The target is the ribonuclease P protein component.

Target sequence: MSWVKGTSLWIRHGRERQGTVIVVRRKLGNAVNRNRLKRRLRSLCLKNKKDIPKSLVIFCQLTATQTAFSELEQELKALLSKLAL

Starting minibinder: NEEPLTAAEREDVRFDINFIEDAIEDAEGGNDNIQEIIDEVDHMLILMAADIGERLARFFRRILRFLRRNPRIARRIFLRVLRRILRVLRRRLQ

Backbone model:
Amino acid sequence: MSWVKGTSLWIRHGRERQGTVIVVRRKLGNAVNRNRLKRRLRSLCLKNKKDIPKSLVIFCQLTATQTAFSELEQELKALLSKLAL
Amino acid sequence: NEEPLTAAEREDVRFDINFIEDAIEDAEGGNDNIQEIIDEVDHMLILMAADIGERLARFFRRILRFLRRNPRIARRIFLRVLRRILRVLRRRLQ
């Protein structure tokens, strides 16, 4: 199984040089809310860049738009730890 | 690409199917920002190459890049591409 699953985020290794891809499906909200979530996750990736692989895909679940920034960070760190194994 | 799928590979194919089904619903729903959906599918096709093959994934991605330059015709062609991808994924699952 390629995906490491959390409540608000699913993550996996991306392909070489893809960088960090953040997927927020349209059913999660309007464009403003989706772009806000993307920006928050990009900020978290930058803050934790030592733990971010060269290529990472983050797939957001419905709950991600309602999840506090600190909770998203806690979940992301836990998922990254599992992905590294 | 005729090899039997492991359980983990089948789950990944099922994820890809659900993702494409959602994209079809969004595109059919008259979404004003079809380019955002095209971009997301383009990115995910890089990963789907494991499920549908590198050659076919590159082919679909070329079409999607063309559609970004040609927005007026993008929706109809994009839907045809999505349905084709979905057919390939479903055959892979059988």
């Amino acid at each position: 199984m390629s995906w490491v699953k959390g409540t608000s985020l699913w993550i996996r290794h991306g392909r070489e040089r893809q960088g960090t891809v953040i997927v927020v499906r349209r059913k999660l909200g309007n464009a403003v809310n989706r772009n806000r979530l993307k920006r928050r996750l990009r900020s978290l990736c930058l803050k934790n860049k030592k733990d971010i692989p060269k290529s990472l895909v983050i797939f957001c679940q419905l709950t991600a738009t309602q999840t506090a920034f600190s909770e998203l960070e806690q979940e992301l760190k836990a998922l990254l730890s599992k992905l590294a194994l | 690409n005729e090899e039997p799928l492991t359980a983990a590979e089948r789950e990944d194919v099922r994820f890809d199917i659900n993702f494409i089904e959602d994209a079809i619903e969004d595109a059919e729903g008259g979404n004003d920002n079809i380019q955002e959906i095209i971009d997301e599918v383009d990115h995910m096709l890089i990963l789907m190459a494991a499920d549908i093959g590198e050659r076919l994934a590159r082919f679909f991605r070329r079409i999607l890049r063309f559609l970004r330059r040609n927005p007026r015709i993008a929706r109809r062609i994009f839907l045809r591409v999505l349905r084709r991808i979905l057919r390939v994924l479903r055959r892979r699952l059988q």

All structures and binding effects described here are computed predictions, not measurements.

## Mutant 1

Problem: How does the starting binder respond to N33->D in a loop and I46->V in helix 2?

Solution: The mutant is predicted to bind better and becomes the current lead. N33 only grazes target R26, whereas the negative D33 forms a salt bridge with it. V46 preserves isoleucine's packing against target R15 and Q18 and its backbone hydrogen bond to R15. The salt bridge is a plausible cause, but neither substitution is tested alone.

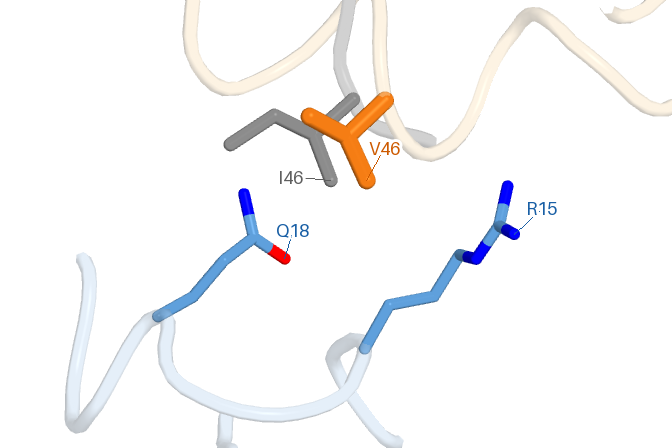
I46->V beside target R15 and Q18, with the old side chain gray, the new one orange and target residues blue. These views use one predicted model apiece and draw its polar contacts as dashes; the text goes by what most predictions agree on, which may be fewer bonds.

## Mutant 2

Problem: What does E11->D in helix 1 do?

Solution: It scores below the current lead and is dropped. E11 rests against target M1 and pairs with the charge of K5, while D11 makes no lasting contact. Aspartate keeps the charge but probably lacks the reach.

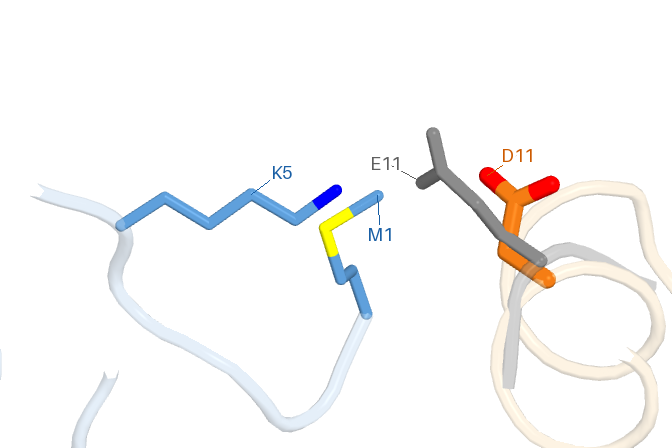
E11->D with target M1 and K5.

## Mutant 3

Problem: How does V46->S in helix 2 fare?

Solution: The mutant is expected to be a far weaker binder, so V46 stays. It cannot be placed reliably on the target. Valine and isoleucine both pack against target R15 and Q18, suggesting that small, polar serine offers too little nonpolar surface.

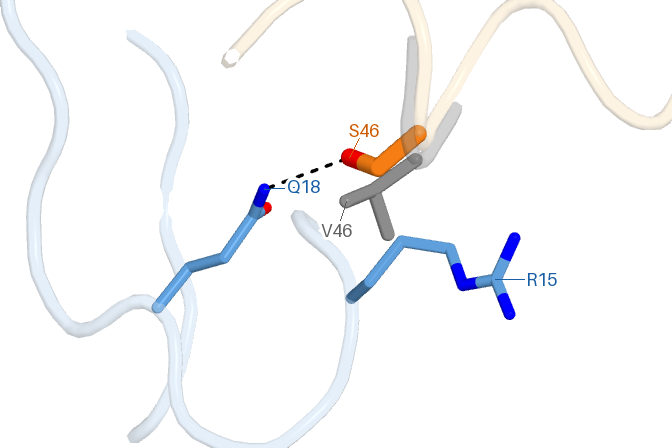
V46->S with target R15 and Q18.

## Mutant 4

Problem: What follows from combining E40->W and L47->E in helix 2?

Solution: The pair scores far below the current lead and is discarded. Beforehand, E40 only brushes target V23, V24 and K38, while L47 nestles against R12, G14, R15 and V57. The mutant has no dependable binding mode. Either new bulk at 40 or new charge at 47 could be responsible.

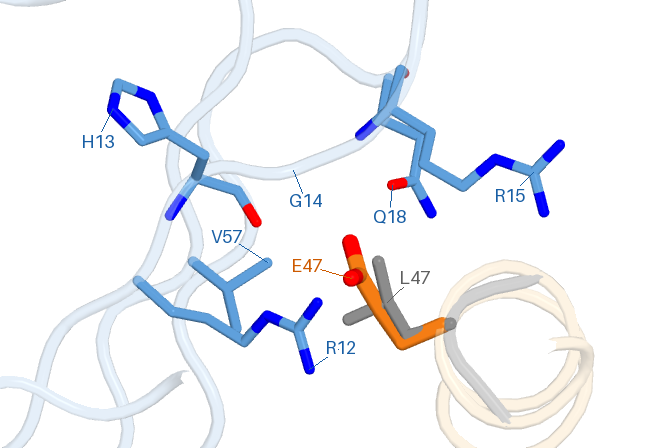
L47->E laid onto the earlier design's pose, with target R12, H13, G14, R15, Q18 and V57.

## Mutant 5

Problem: What about F15->M in helix 1 with H43->R in helix 2?

Solution: This mutant is predicted to bind far worse, and neither substitution is kept. F15 lies against target W3, W10 and F59, while H43 touches target V21 and makes a backbone hydrogen bond to Q18. The mutant's placement is uncertain. Losing the aromatic ring may hurt, as may adding positive charge near an arginine-rich target.

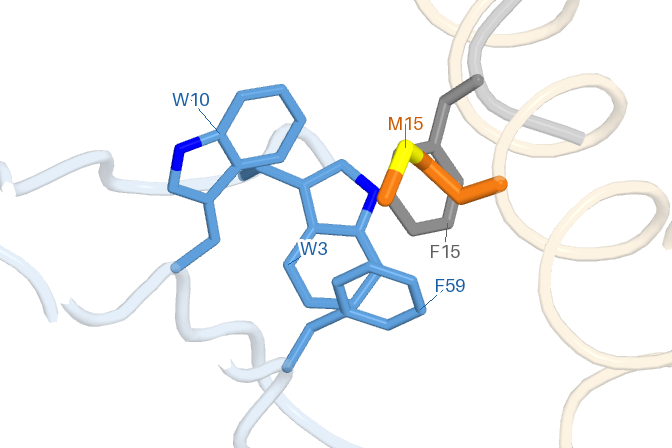
F15->M with target W3, W10 and F59.

## Mutant 6

Problem: How does L47->H in helix 2 compare?

Solution: It scores far below the current lead, which keeps L47. No trustworthy complex emerges. Histidine's flat, polar ring probably cannot reproduce leucine's fit against target V57, G14, R12 and R15, a reading also consistent with the earlier glutamate mutant.

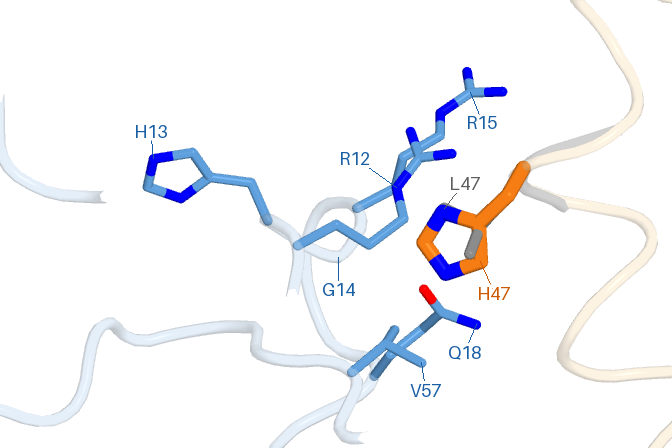
L47->H laid onto the earlier design's pose, with target R12, H13, G14, R15, Q18 and V57.

## Mutant 7

Problem: What is the effect of H43->A in helix 2?

Solution: The mutant is expected to be a stronger binder and becomes the current lead. Packing against target V21 disappears, but the backbone hydrogen bond to Q18 survives. The contacts do not explain the gain; alanine's small size or preference for helices may contribute.

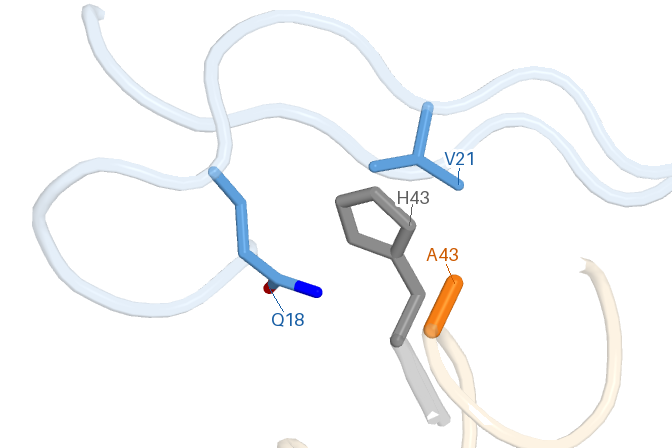
H43->A with target Q18 and V21.

## Mutant 8

Problem: What happens with D12->Y in helix 1?

Solution: The mutant is predicted to bind far worse, so D12 remains. Aspartate hydrogen-bonds to target S2, including its backbone, while the tyrosine mutant finds no convincing position. A bulky ring probably disrupts this close polar fit.

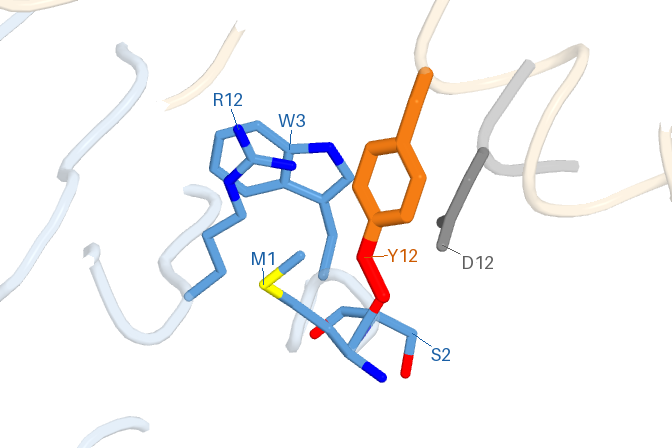
D12->Y with target M1, S2, W3 and R12.

## Mutant 9

Problem: How does the binder respond to E40->N in helix 2?

Solution: The mutant scores far above the current lead and replaces it. Where E40 makes only glancing contacts, N40 packs against target V23 and hydrogen-bonds to the V24 backbone. Elsewhere, binder D12 gains packing with target M1, and binder D26 gains a hydrogen bond to the backbone of target R26. The shorter, neutral amide may let the helices seat more snugly.

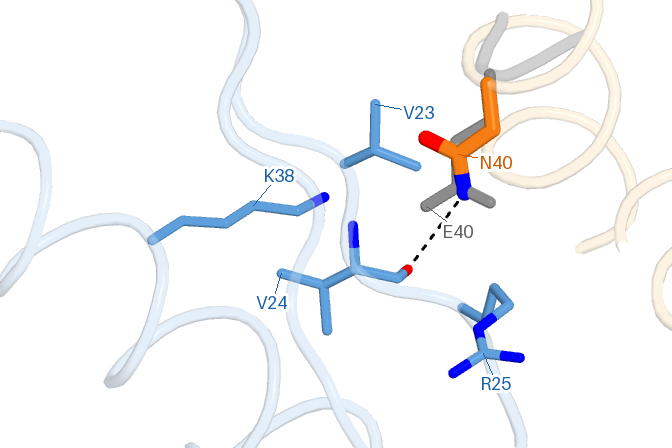
E40->N with target V23, V24, R25 and K38.

## Mutant 10

Problem: What does G29->Q in helix 1 change?

Solution: A far weaker binder is expected, and G29 is retained. Neither residue steadily touches the target, yet the newly gained contacts of binder D12 and D26 vanish. The effect seems indirect, perhaps because glycine permits a backbone shape that glutamine resists.

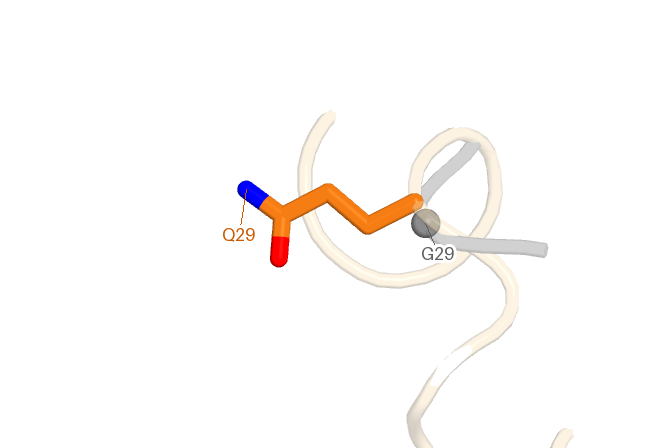
G29->Q with the old binder laid onto the new pose and no target residue close enough to draw.

## Mutant 11

Problem: How does N40->I in helix 2 fare?

Solution: It scores far below the current lead, so N40 stays. Asparagine's contacts with target V23 and V24 give way to no stable contact. The binder shifts, and its D12 and D26 again lose their added contacts. Isoleucine's side chain cannot hydrogen-bond, which probably removes an anchor.

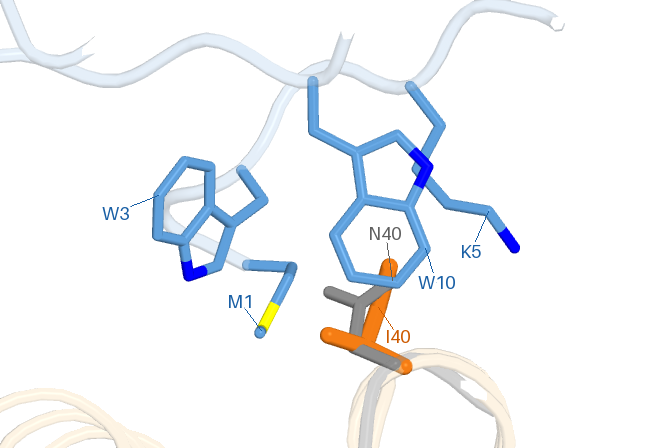
N40->I with the old binder laid onto the new pose, showing target M1, W3, K5 and W10.

## Mutant 12

Problem: What results from D26->Y in helix 1?

Solution: The mutant is predicted to bind far worse and is set aside. Binder D26 packs against target R26 and hydrogen-bonds to its backbone; with tyrosine, the binding mode is unresolved. A compact acid likely suits this positive loop better than a large ring.

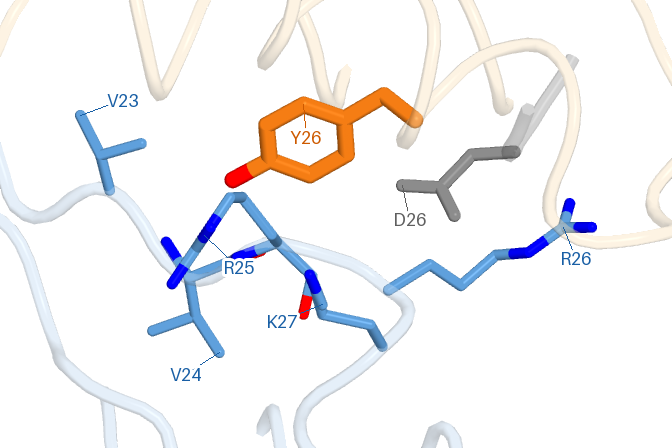
D26->Y laid onto the earlier design's pose, with target V23, V24, R25, R26 and K27.

## Mutant 13

Problem: Where does F19->Q in helix 1 stand?

Solution: It scores far below the current lead, and F19 is kept. Phenylalanine meets the ring of target F59, whereas the glutamine mutant has no reliable placement. A polar amide is probably a poor replacement for that aromatic packing.

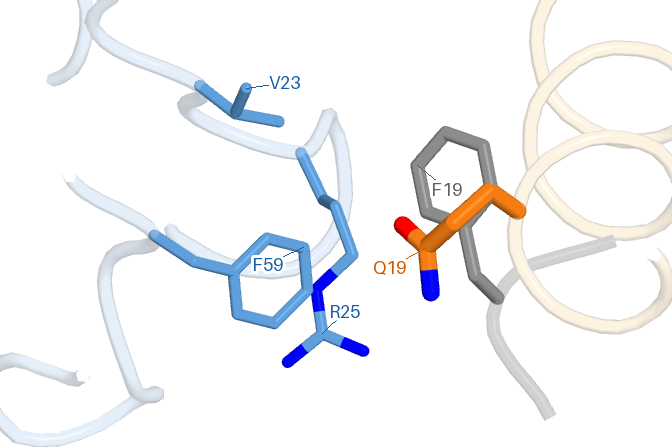
F19->Q with target V23, R25 and F59.

## Mutant 14

Problem: What do D12->T and F15->L in helix 1 do together?

Solution: The mutant is expected to be a far weaker binder, and both are rejected. D12 engages target M1 and S2, and F15 the target's aromatic cluster, but their replacements cannot be located with confidence. Threonine lacks the charge and leucine the ring; either loss could matter.

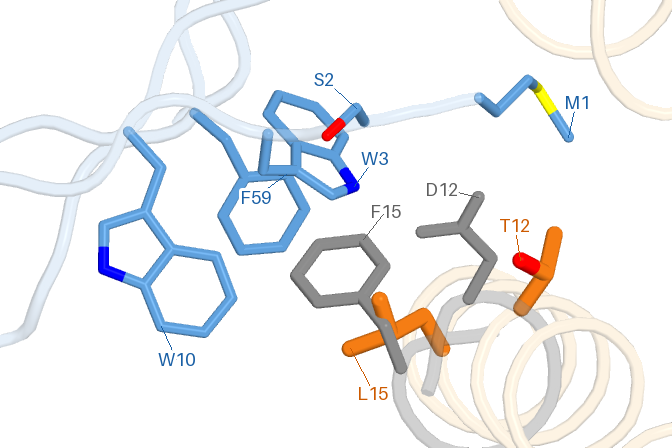
F15->L and D12->T with target M1, S2, W3, W10 and F59.

## Mutant 15

Problem: What does F15->S in helix 1 do alone?

Solution: This mutant is predicted to bind far worse, leaving the current lead unchanged. Packing against target W3, W10 and F59 is replaced by a faint touch on V23. The binder moves, its E11 leaves target M1, and its D12 loses the hydrogen bonds to target S2. The ring thus appears to hold this end of the interface in place.

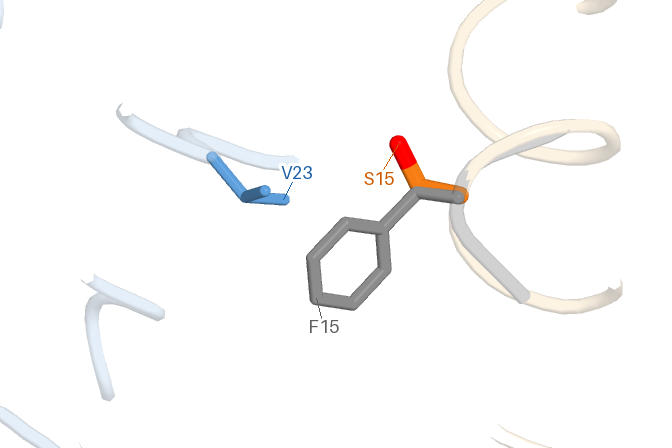
F15->S with the old binder laid onto the new pose, showing target V23.

## Mutant 16

Problem: How does N31->W in a loop compare?

Solution: It scores about level with the current lead and is not adopted. Neither residue holds a contact with the target, although binder D33 gains packing against target R26. The loop presumably has room for the larger side chain.

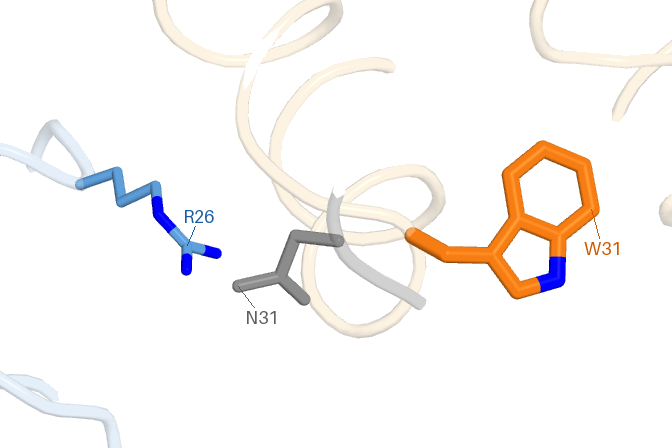
N31->W with target R26.

## What the target favors

The best design is mutant 9, which carries N33->D, E40->N, H43->A and I46->V and is predicted to bind far better than the start.

Final sequence: NEEPLTAAEREDVRFDINFIEDAIEDAEGGNDDIQEIIDNVDAMLVLMAADIGERLARFFRRILRFLRRNPRIARRIFLRVLRRILRVLRRRLQ

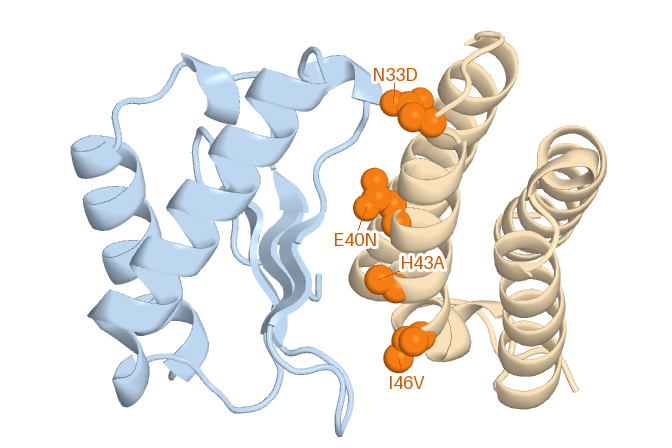
The final complex, with the target pale blue, the binder pale orange and side chains that differ from the start as orange spheres.

The predictions favor a nonpolar center: aromatic binder residues at 15 and 19 against the target's W3, W10 and F59 cluster, valine or isoleucine at 46, and leucine at 47. They also favor precisely sized polar groups, with binder E11 reaching target M1, and binder D12, D26 and N40 bonding to the target backbone at S2, R26 and V24, respectively. Small residues suit binder positions 29 and 43.

Binder D22, E36 and E54 form modelled salt bridges with the target's arginines and lysines, and binder M44 meets target W3, though these positions are untested. The salt bridge from binder D33 does not persist in the final model.

The predictions argue against polar replacements at binder positions 15, 19, 46 and 47, bulky rings at 12 and 26, glutamine at 29, and giving up the hydrogen-bonding amide at 40.